Q: What is the target?

A: It is a YkgJ family cysteine cluster protein from Thermosipho, or possibly one domain of it. The site combines a helix bearing hydrophobic and charged side chains with neighbouring strands and loops rich in aromatic residues.

Q: Here is the target sequence: MYVNIELCKKCQGKCCKNYPGIALPKDFGNTKEEIFKNLIKAFKSGKWSIDWDKNEEYFVRPSIKGRKFYIFDHAISGECVFLTEKGCKLSLEKRPSGCLLLEPRESEKCIQHLTKRNTINEWKKFKEILLNAAIEVDKFEVEL

And here is the starting minibinder, 63 residues long: SDADLARELAKHSTETLQKMAREEIAVLERLAKQDSKAARVTMPEILGFLSVVRMVLRRRRAQ

A model of the two together, with the target as the first chain:
């Protein structure tokens, strides 16, 4: 874990203003069943989205401010929904792995230790669960 | 754009939007069982469409 609250306060969350930290499947649970149920809760909250690269390889991240409740939401940039004037709204144990593995630097770009390829590879193992969770939320909300 | 789609979808009744969404969800469930190039191209489009339908329906429920 590379979190440095004091450095992030000094820079006012510059990385979170540009793009949310990316999650891993383990951020949602220890079993496929837990991950599935927690993804449903996350998508229902409107604060988590599925994004992808140009090859349509999916991953999960916090939603972009102004685009809450968009489960599928492709964005090059945008401010994390959890960023507040006081910093990140999420407690450390609730932050996605991409936030915990982001090393803040005082006068340089922050160093991301979680590679995009590793993130996408992890979500490939859970692609069916990820898509089915999104479909389940759509089924639920259509009938409200 | 999503805004243009939302404007068009907002012209329909809630019942009609629900019917359209059910039909598209059925397509998604079928495509999710496939491992094909066609499924990979089509599913994101449908999921994007459903995201906008859901937004329109949520706005109506909040009123």
């Amino acid at each position: 874990m590379y979190v440095n609250i004091e450095l992030c306060k000094k820079c006012q969350g510059k990385c979170c203003k540009n793009y949310p930290g990316i999650a891993l499947p383990k951020d949602f649970g220890n079993t496929k069943e837990e991950i599935f149920k927690n993804l449903i809760k996350a998508f229902k909250s409107g604060k988590w989205s599925i994004d992808w690269d140009k090859n349509e390889e999916y991953f999960v991240r916090p939603s972009i401010k102004g685009r809450k409740f968009y489960i599928f939401d492709h964005a090059i940039s945008g401010e994390c929904v959890f960023l507040t004037e006081k910093g990140c709204k999420l407690s450390l144990e609730k932050r996605p792995s991409g936030c915990l593995l982001l090393e803040p630097r005082e006068s340089e770009k922050c160093i991301q230790h979680l590679t995009k390829r590793n993130t996408i590879n992890e979500w490939k193992k859970f692609k069916e669960i990820l898509l089915n969770a999104a479909i389940e939320v759509d089924k639920f909300e259509v009938e409200l | 754009s999503d805004a243009d789609l939302a404007r068009e979808l907002a012209k329909h009744s809630t019942e009609t939007l629900q019917k359209m969404a059910r039909e598209e969800i059925a397509v998604l469930e079928r495509l999710a069982k496939q491992d094909s190039k066609a499924a990979r191209v089509t599913m994101p489009e449908i999921l994007g469409f459903l995201s906008v339908v859901r937004m329109v329906l949520r706005r109506r429920r909040a009123q």

How do they meet, and how are variants judged?

A: The binder mainly uses its second and third helices. Every structure and effect here is computed, coming from a predicted complex and a score for its interface, and none is confirmed by experiment. Each variant is compared with the working design, the best binder so far, and its mutations carry forward only if it is superior.

Q: What happens when binder arginine 61 goes to alanine? In helix 3, it hydrogen-bonds to the target's Glu141 backbone and touches Leu144.

A: The variant is predicted to bind more weakly. Alanine makes no steady contact, so the long side chain probably helps secure this edge of the interface.

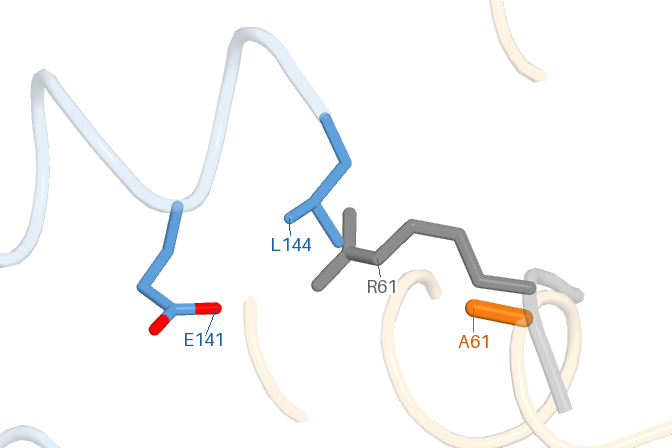
Arginine 61 to alanine near target Glu141 and Leu144, with the old side chain gray, the new one orange and target residues blue. These views use one predicted model apiece and draw its polar contacts as dashes; the text goes by what most predictions agree on, which may be fewer bonds.

Q: What about leucine 47 to phenylalanine, in helix 3? The leucine rests against target Phe72.

A: This is predicted to boost binding greatly, and it joins the working design. The ring keeps Phe72 and also reaches target Ala134 and Ile135, apparently filling a hydrophobic space between loop and helix.

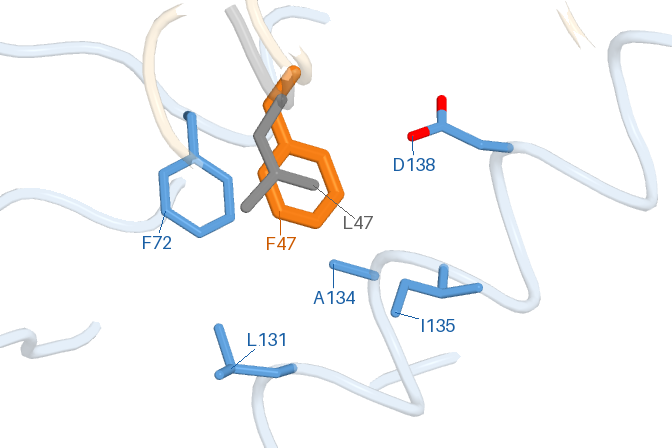
Leucine 47 to phenylalanine, with target Phe72, Ala134 and Ile135.

Q: One turn along, binder Ser51 touches target Tyr70. How does serine 51 to alanine fare?

A: It is superior by the score and is kept. Alanine contacts both Phe69 and Tyr70 on the target. A methyl group may suit these aromatic neighbours better than a hydroxyl, and alanine also favors a helix.

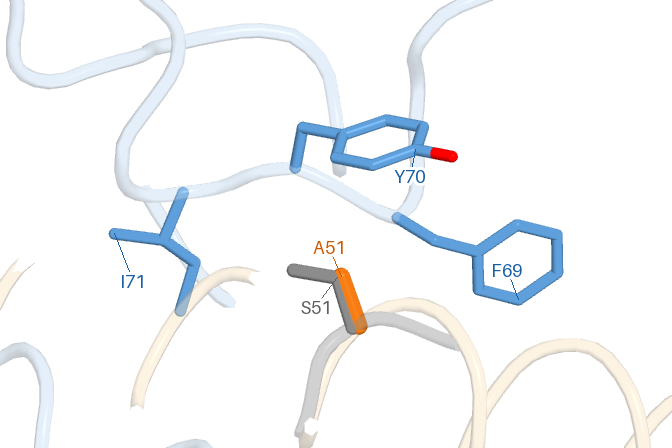
Serine 51 to alanine beside target Phe69, Tyr70 and Ile71.

Q: Suppose alanine 21 to phenylalanine comes with arginine 40 to lysine. The alanine, in helix 2, touches target Val142; the arginine, in helix 3, has a backbone hydrogen bond to target Tyr58 and lies near Lys127.

A: The pair is far less likely to bind, by the model. Phenylalanine adds target Asp138, and lysine forms a salt bridge with target Glu57, but binder Leu50, Ala51 and Met55 lose contacts. The bulky ring may displace helix 3, though this variant cannot separate the mutations.

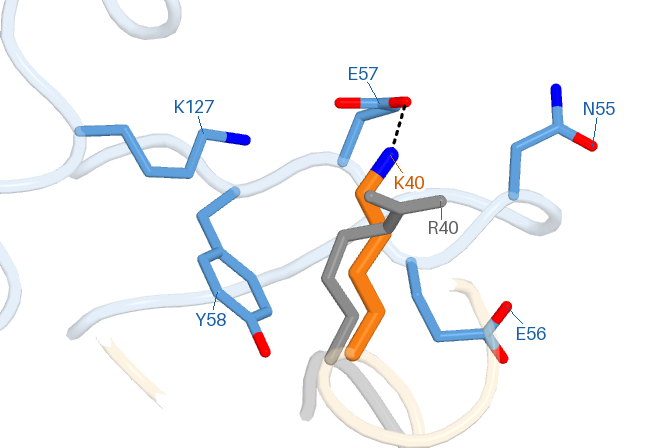
Arginine 40 to lysine among target Glu56, Glu57, Tyr58 and Lys127.

Q: And arginine 54 to lysine? This helix 3 arginine pairs with the target's Asp138, touches Glu141 and hydrogen-bonds to the Phe69 backbone.

A: The score is about level, so arginine stays. Lysine loses the hydrogen bond but forms salt bridges with both acidic residues, perhaps an even trade.

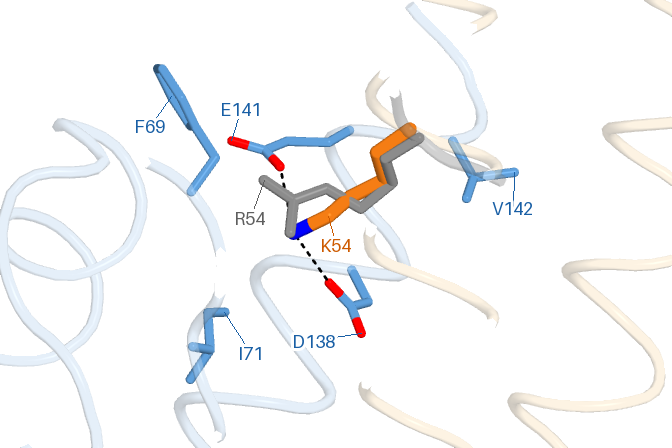
Arginine 54 to lysine, with target Phe69, Asp138 and Glu141.

Q: What of phenylalanine 47 to leucine, where the ring meets target Phe72, Ala134 and Ile135?

A: The reversal is predicted to diminish binding sharply. Leucine retains only Phe72, supporting the idea that reaching the target helix matters.

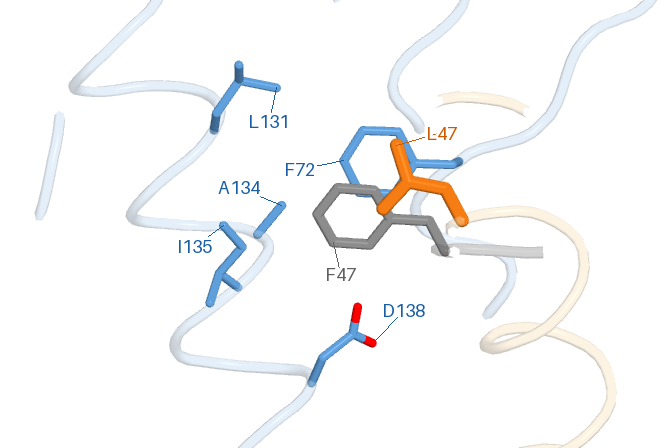
Phenylalanine 47 to leucine, with target Phe72, Ala134 and Ile135.

Q: Binder Val41, in helix 3, only grazes target Glu56. What does valine 41 to asparagine do?

A: Predicted binding is essentially unchanged. Asparagine makes equally little contact, so its polar group seems to find nothing useful.

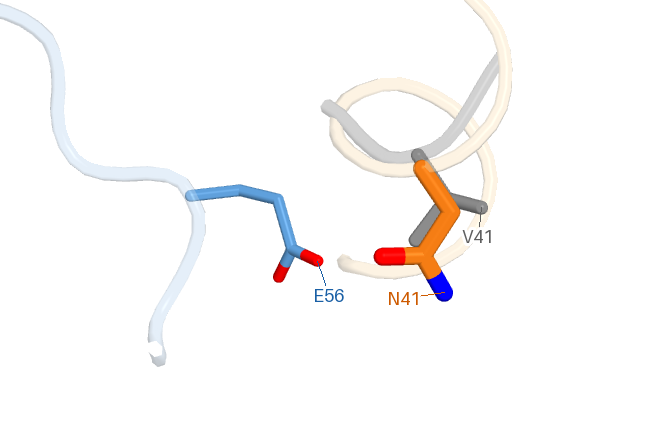
Valine 41 to asparagine near target Glu56.

Q: How about glutamate 29 to arginine with arginine 54 to proline? The glutamate, in helix 2, touches target Ile135 and pairs with Lys139, while the arginine engages target Phe69, Asp138 and Glu141.

A: This variant is far inferior by the score. Binder Arg29 pairs with target Glu136 but sits near the positive Lys139, and proline keeps only the contact with target Glu141. Charge repulsion and a helix distorted by proline are both plausible causes, and neither is isolated.

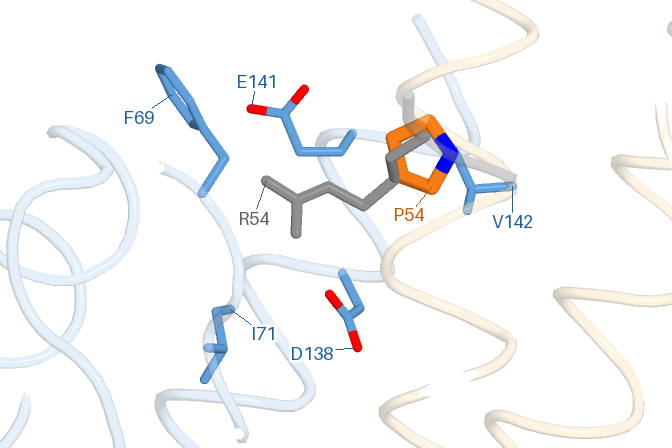
Arginine 54 to proline, with target Phe69, Asp138 and Glu141.

Q: What about alanine 21 to leucine alone, at the contact with target Val142?

A: It is predicted to bind more weakly. Leucine adds target Glu141, but binder Gln18 loses its packing against Val142 and binder Arg22 loses its salt bridge to target Glu143. As with phenylalanine here, extra bulk seems to disturb other contacts.

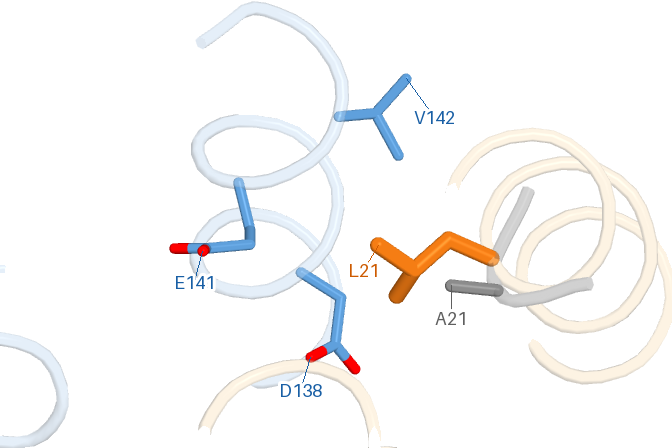
Alanine 21 to leucine beside target Asp138, Glu141 and Val142.

Q: And arginine 22 to lysine, at that salt bridge from helix 2 to target Glu143?

A: The variant is less likely to bind, by the model. Lysine keeps the bridge and adds target Val142, so local contacts do not explain the result. Farther away, binder Ala51 and Met55 lose touch with target Phe69, which may contribute.

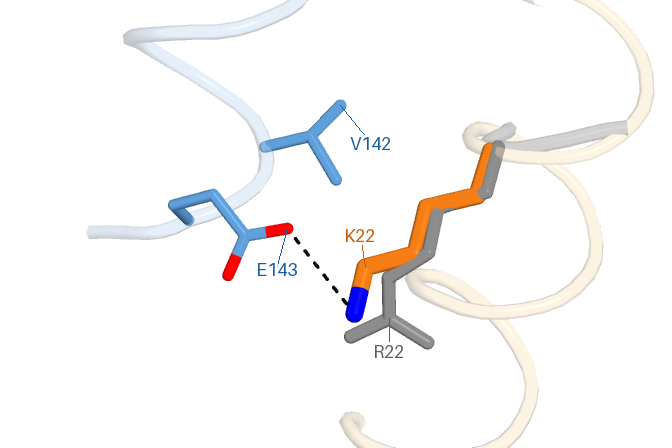
Arginine 22 to lysine, with target Val142 and Glu143.

Q: What if valine 41 to lysine accompanies methionine 43 to alanine? Both are in helix 3, where the valine skims target Glu56 and the methionine lies against target Leu131.

A: The pair is predicted to bind more tightly, and both enter the working design. Lysine contacts Glu56, while alanine hardly reaches the target. Binder Ala32 and Gln34 gain backbone hydrogen bonds to target Lys127. A positive charge near an acidic residue may help, as may a closer fit with less bulk, but neither mutation can claim the credit alone.

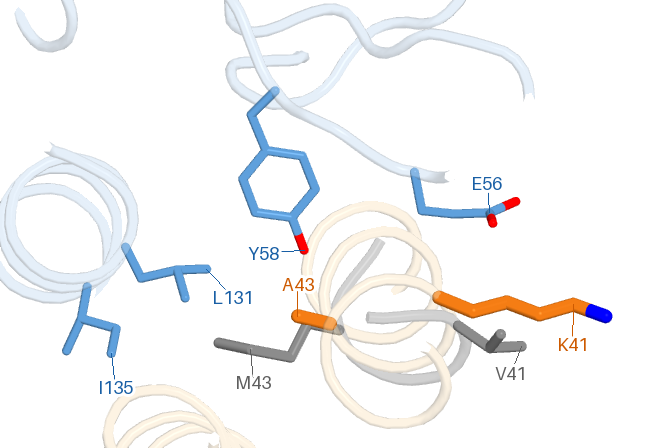
Methionine 43 to alanine and valine 41 to lysine, with target Glu56, Tyr58 and Leu131.

Q: Next, proline 44 to arginine with arginine 54 to lysine? The proline, in helix 3, sits against target Trp52, Tyr58 and Phe72; the arginine still meets target Phe69, Asp138 and Glu141.

A: The score hardly moves, and neither is kept. Binder Arg44 exchanges target Tyr58 for a salt bridge with Glu56, and binder Lys54 again pairs with both acids. Gains and losses may cancel.

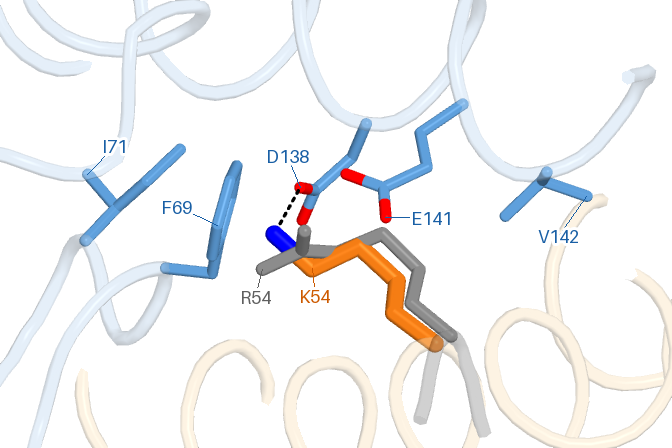
Arginine 54 to lysine near target Phe69, Asp138 and Glu141.

Q: With binder Lys41 now against target Glu56, what does lysine 41 to isoleucine do?

A: It is about as likely to bind, by the model. Isoleucine also touches Glu56, suggesting that a positive charge is not essential here.

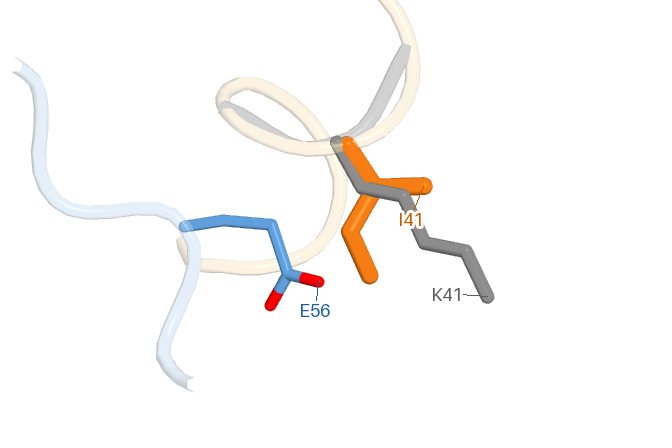
Lysine 41 to isoleucine beside target Glu56.

Q: And arginine 40 to lysine by itself? The arginine now has backbone hydrogen bonds with target Asn55, Glu56 and Tyr58, a salt bridge with Glu57 and contact with Lys127.

A: Predicted binding stays much the same. Lysine keeps target Glu57, Tyr58 and Lys127, which apparently suffices. That points toward binder Phe21 as the trouble in the earlier pair, although the working design has since changed.

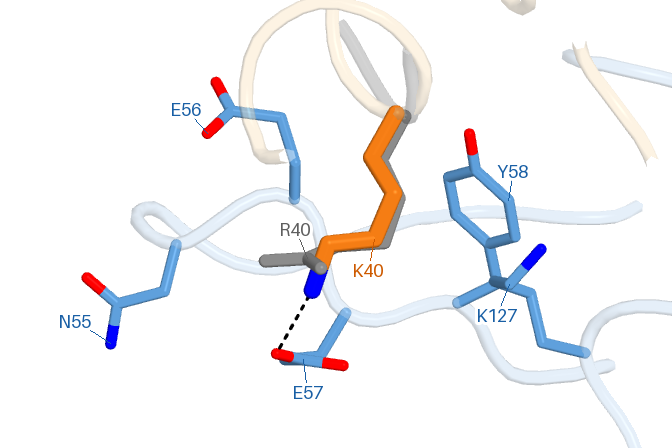
Arginine 40 to lysine, with target Asn55, Glu56, Glu57 and Tyr58.

Q: What about lysine 37 to leucine plus arginine 54 to lysine? The lysine, early in helix 3, touches target Asn55, and the arginine spans target Phe69, Asp138 and Glu141.

A: The variant is comparable by the score. Leucine only brushes target Asn55 and Glu56, while binder Lys54 forms its usual salt bridges. The Asn55 contact seems to add little.

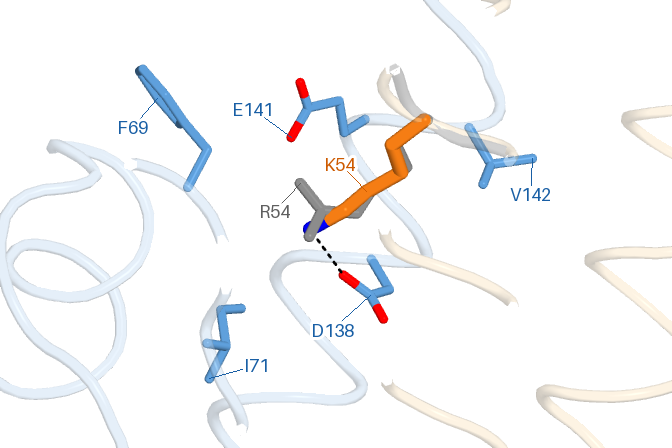
Arginine 54 to lysine among target Phe69, Ile71, Asp138 and Glu141.

Q: In the loop between helices 2 and 3, binder Gln34 has a backbone hydrogen bond to target Lys127. How does glutamine 34 to aspartate fare?

A: There is no clear change in predicted binding. Aspartate scarcely meets Lys127, so that bond looks dispensable.

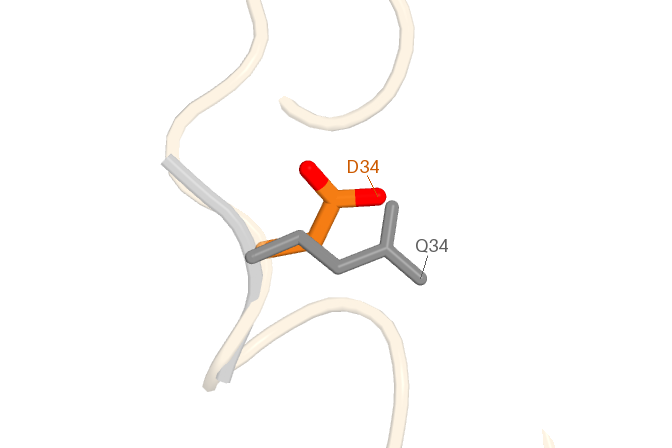
Glutamine 34 to aspartate, with no target residue close enough to draw.

Q: What about arginine 54 to alanine, given the arginine's ties to target Phe69, Asp138 and Glu141?

A: The score is roughly the same. Alanine loses the hydrogen bond and salt bridge, while binder Leu57 gains contact with target Val142. Those polar interactions may bring little net benefit, since forming them means shedding water. The earlier proline variant therefore probably suffers from something besides losing arginine.

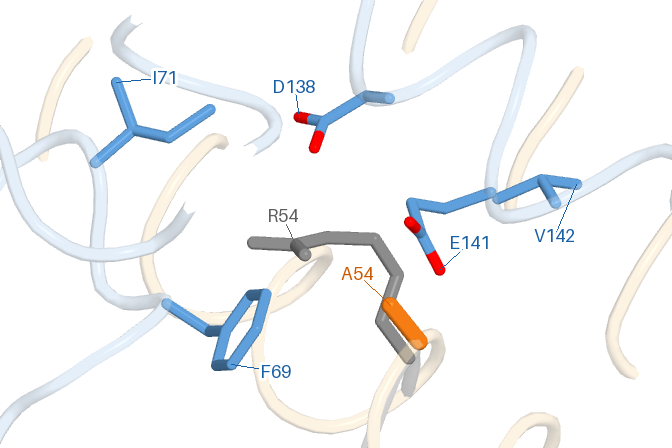
Arginine 54 to alanine, with target Phe69, Asp138 and Glu141.

Q: And phenylalanine 47 to tyrosine? The ring now lies among target Phe72, Leu131, Ala134, Ile135 and Asp138.

A: This is predicted to diminish binding. Tyrosine hydrogen-bonds to the target's Ile135 backbone but loses packing against Leu131 and Ile135. Its hydroxyl probably fits poorly in this largely hydrophobic space.

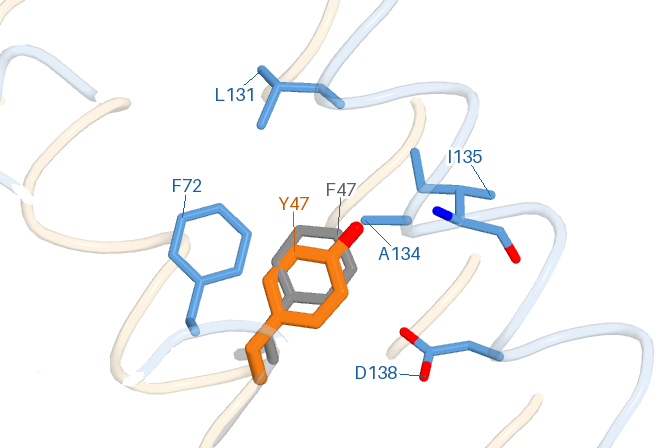
Phenylalanine 47 to tyrosine among target Phe72, Leu131, Ala134 and Ile135.

Q: Which design is best overall?

A: It combines leucine 47 to phenylalanine, serine 51 to alanine, valine 41 to lysine and methionine 43 to alanine. It is far superior to the start by the score, and its interface is predicted with confidence.

Its sequence is: SDADLARELAKHSTETLQKMAREEIAVLERLAKQDSKAARKTAPEIFGFLAVVRMVLRRRRAQ

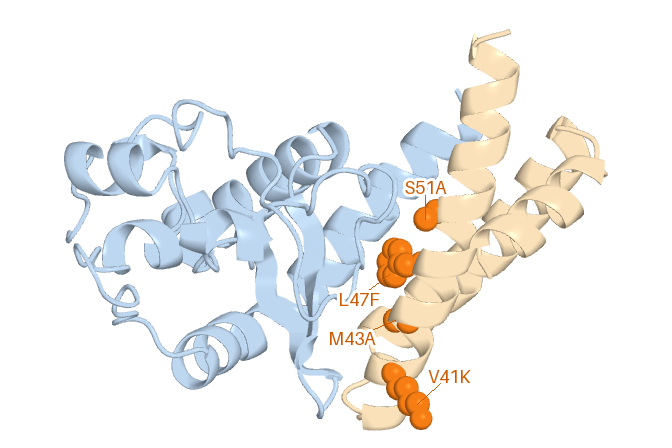
The whole final complex, with the target pale blue, the binder pale orange and side chains that differ from the start as orange spheres.

Q: So what does this target want from a binder?

A: The predictions most strongly favor phenylalanine at binder position 47, between target Phe72 and the helix around Ile135. They favor small side chains at 51, beside target Tyr70, and at 21, against target Val142, with alanine preferred at both. Arginine is favored at 22, pairing with target Glu143, and at 61, reaching the target's Glu141 backbone. Binder Lys41 and Ala43 are favored together, though isoleucine serves about as well at 41.

Binder positions 34, 40 and 54 tolerate some substitution, as do 37 and 44 in the pairs tried, so a visible contact is not always a needed one. The predictions argue against leucine or tyrosine at 47, bulk at 21, and the combination of arginine at 29 with proline at 54.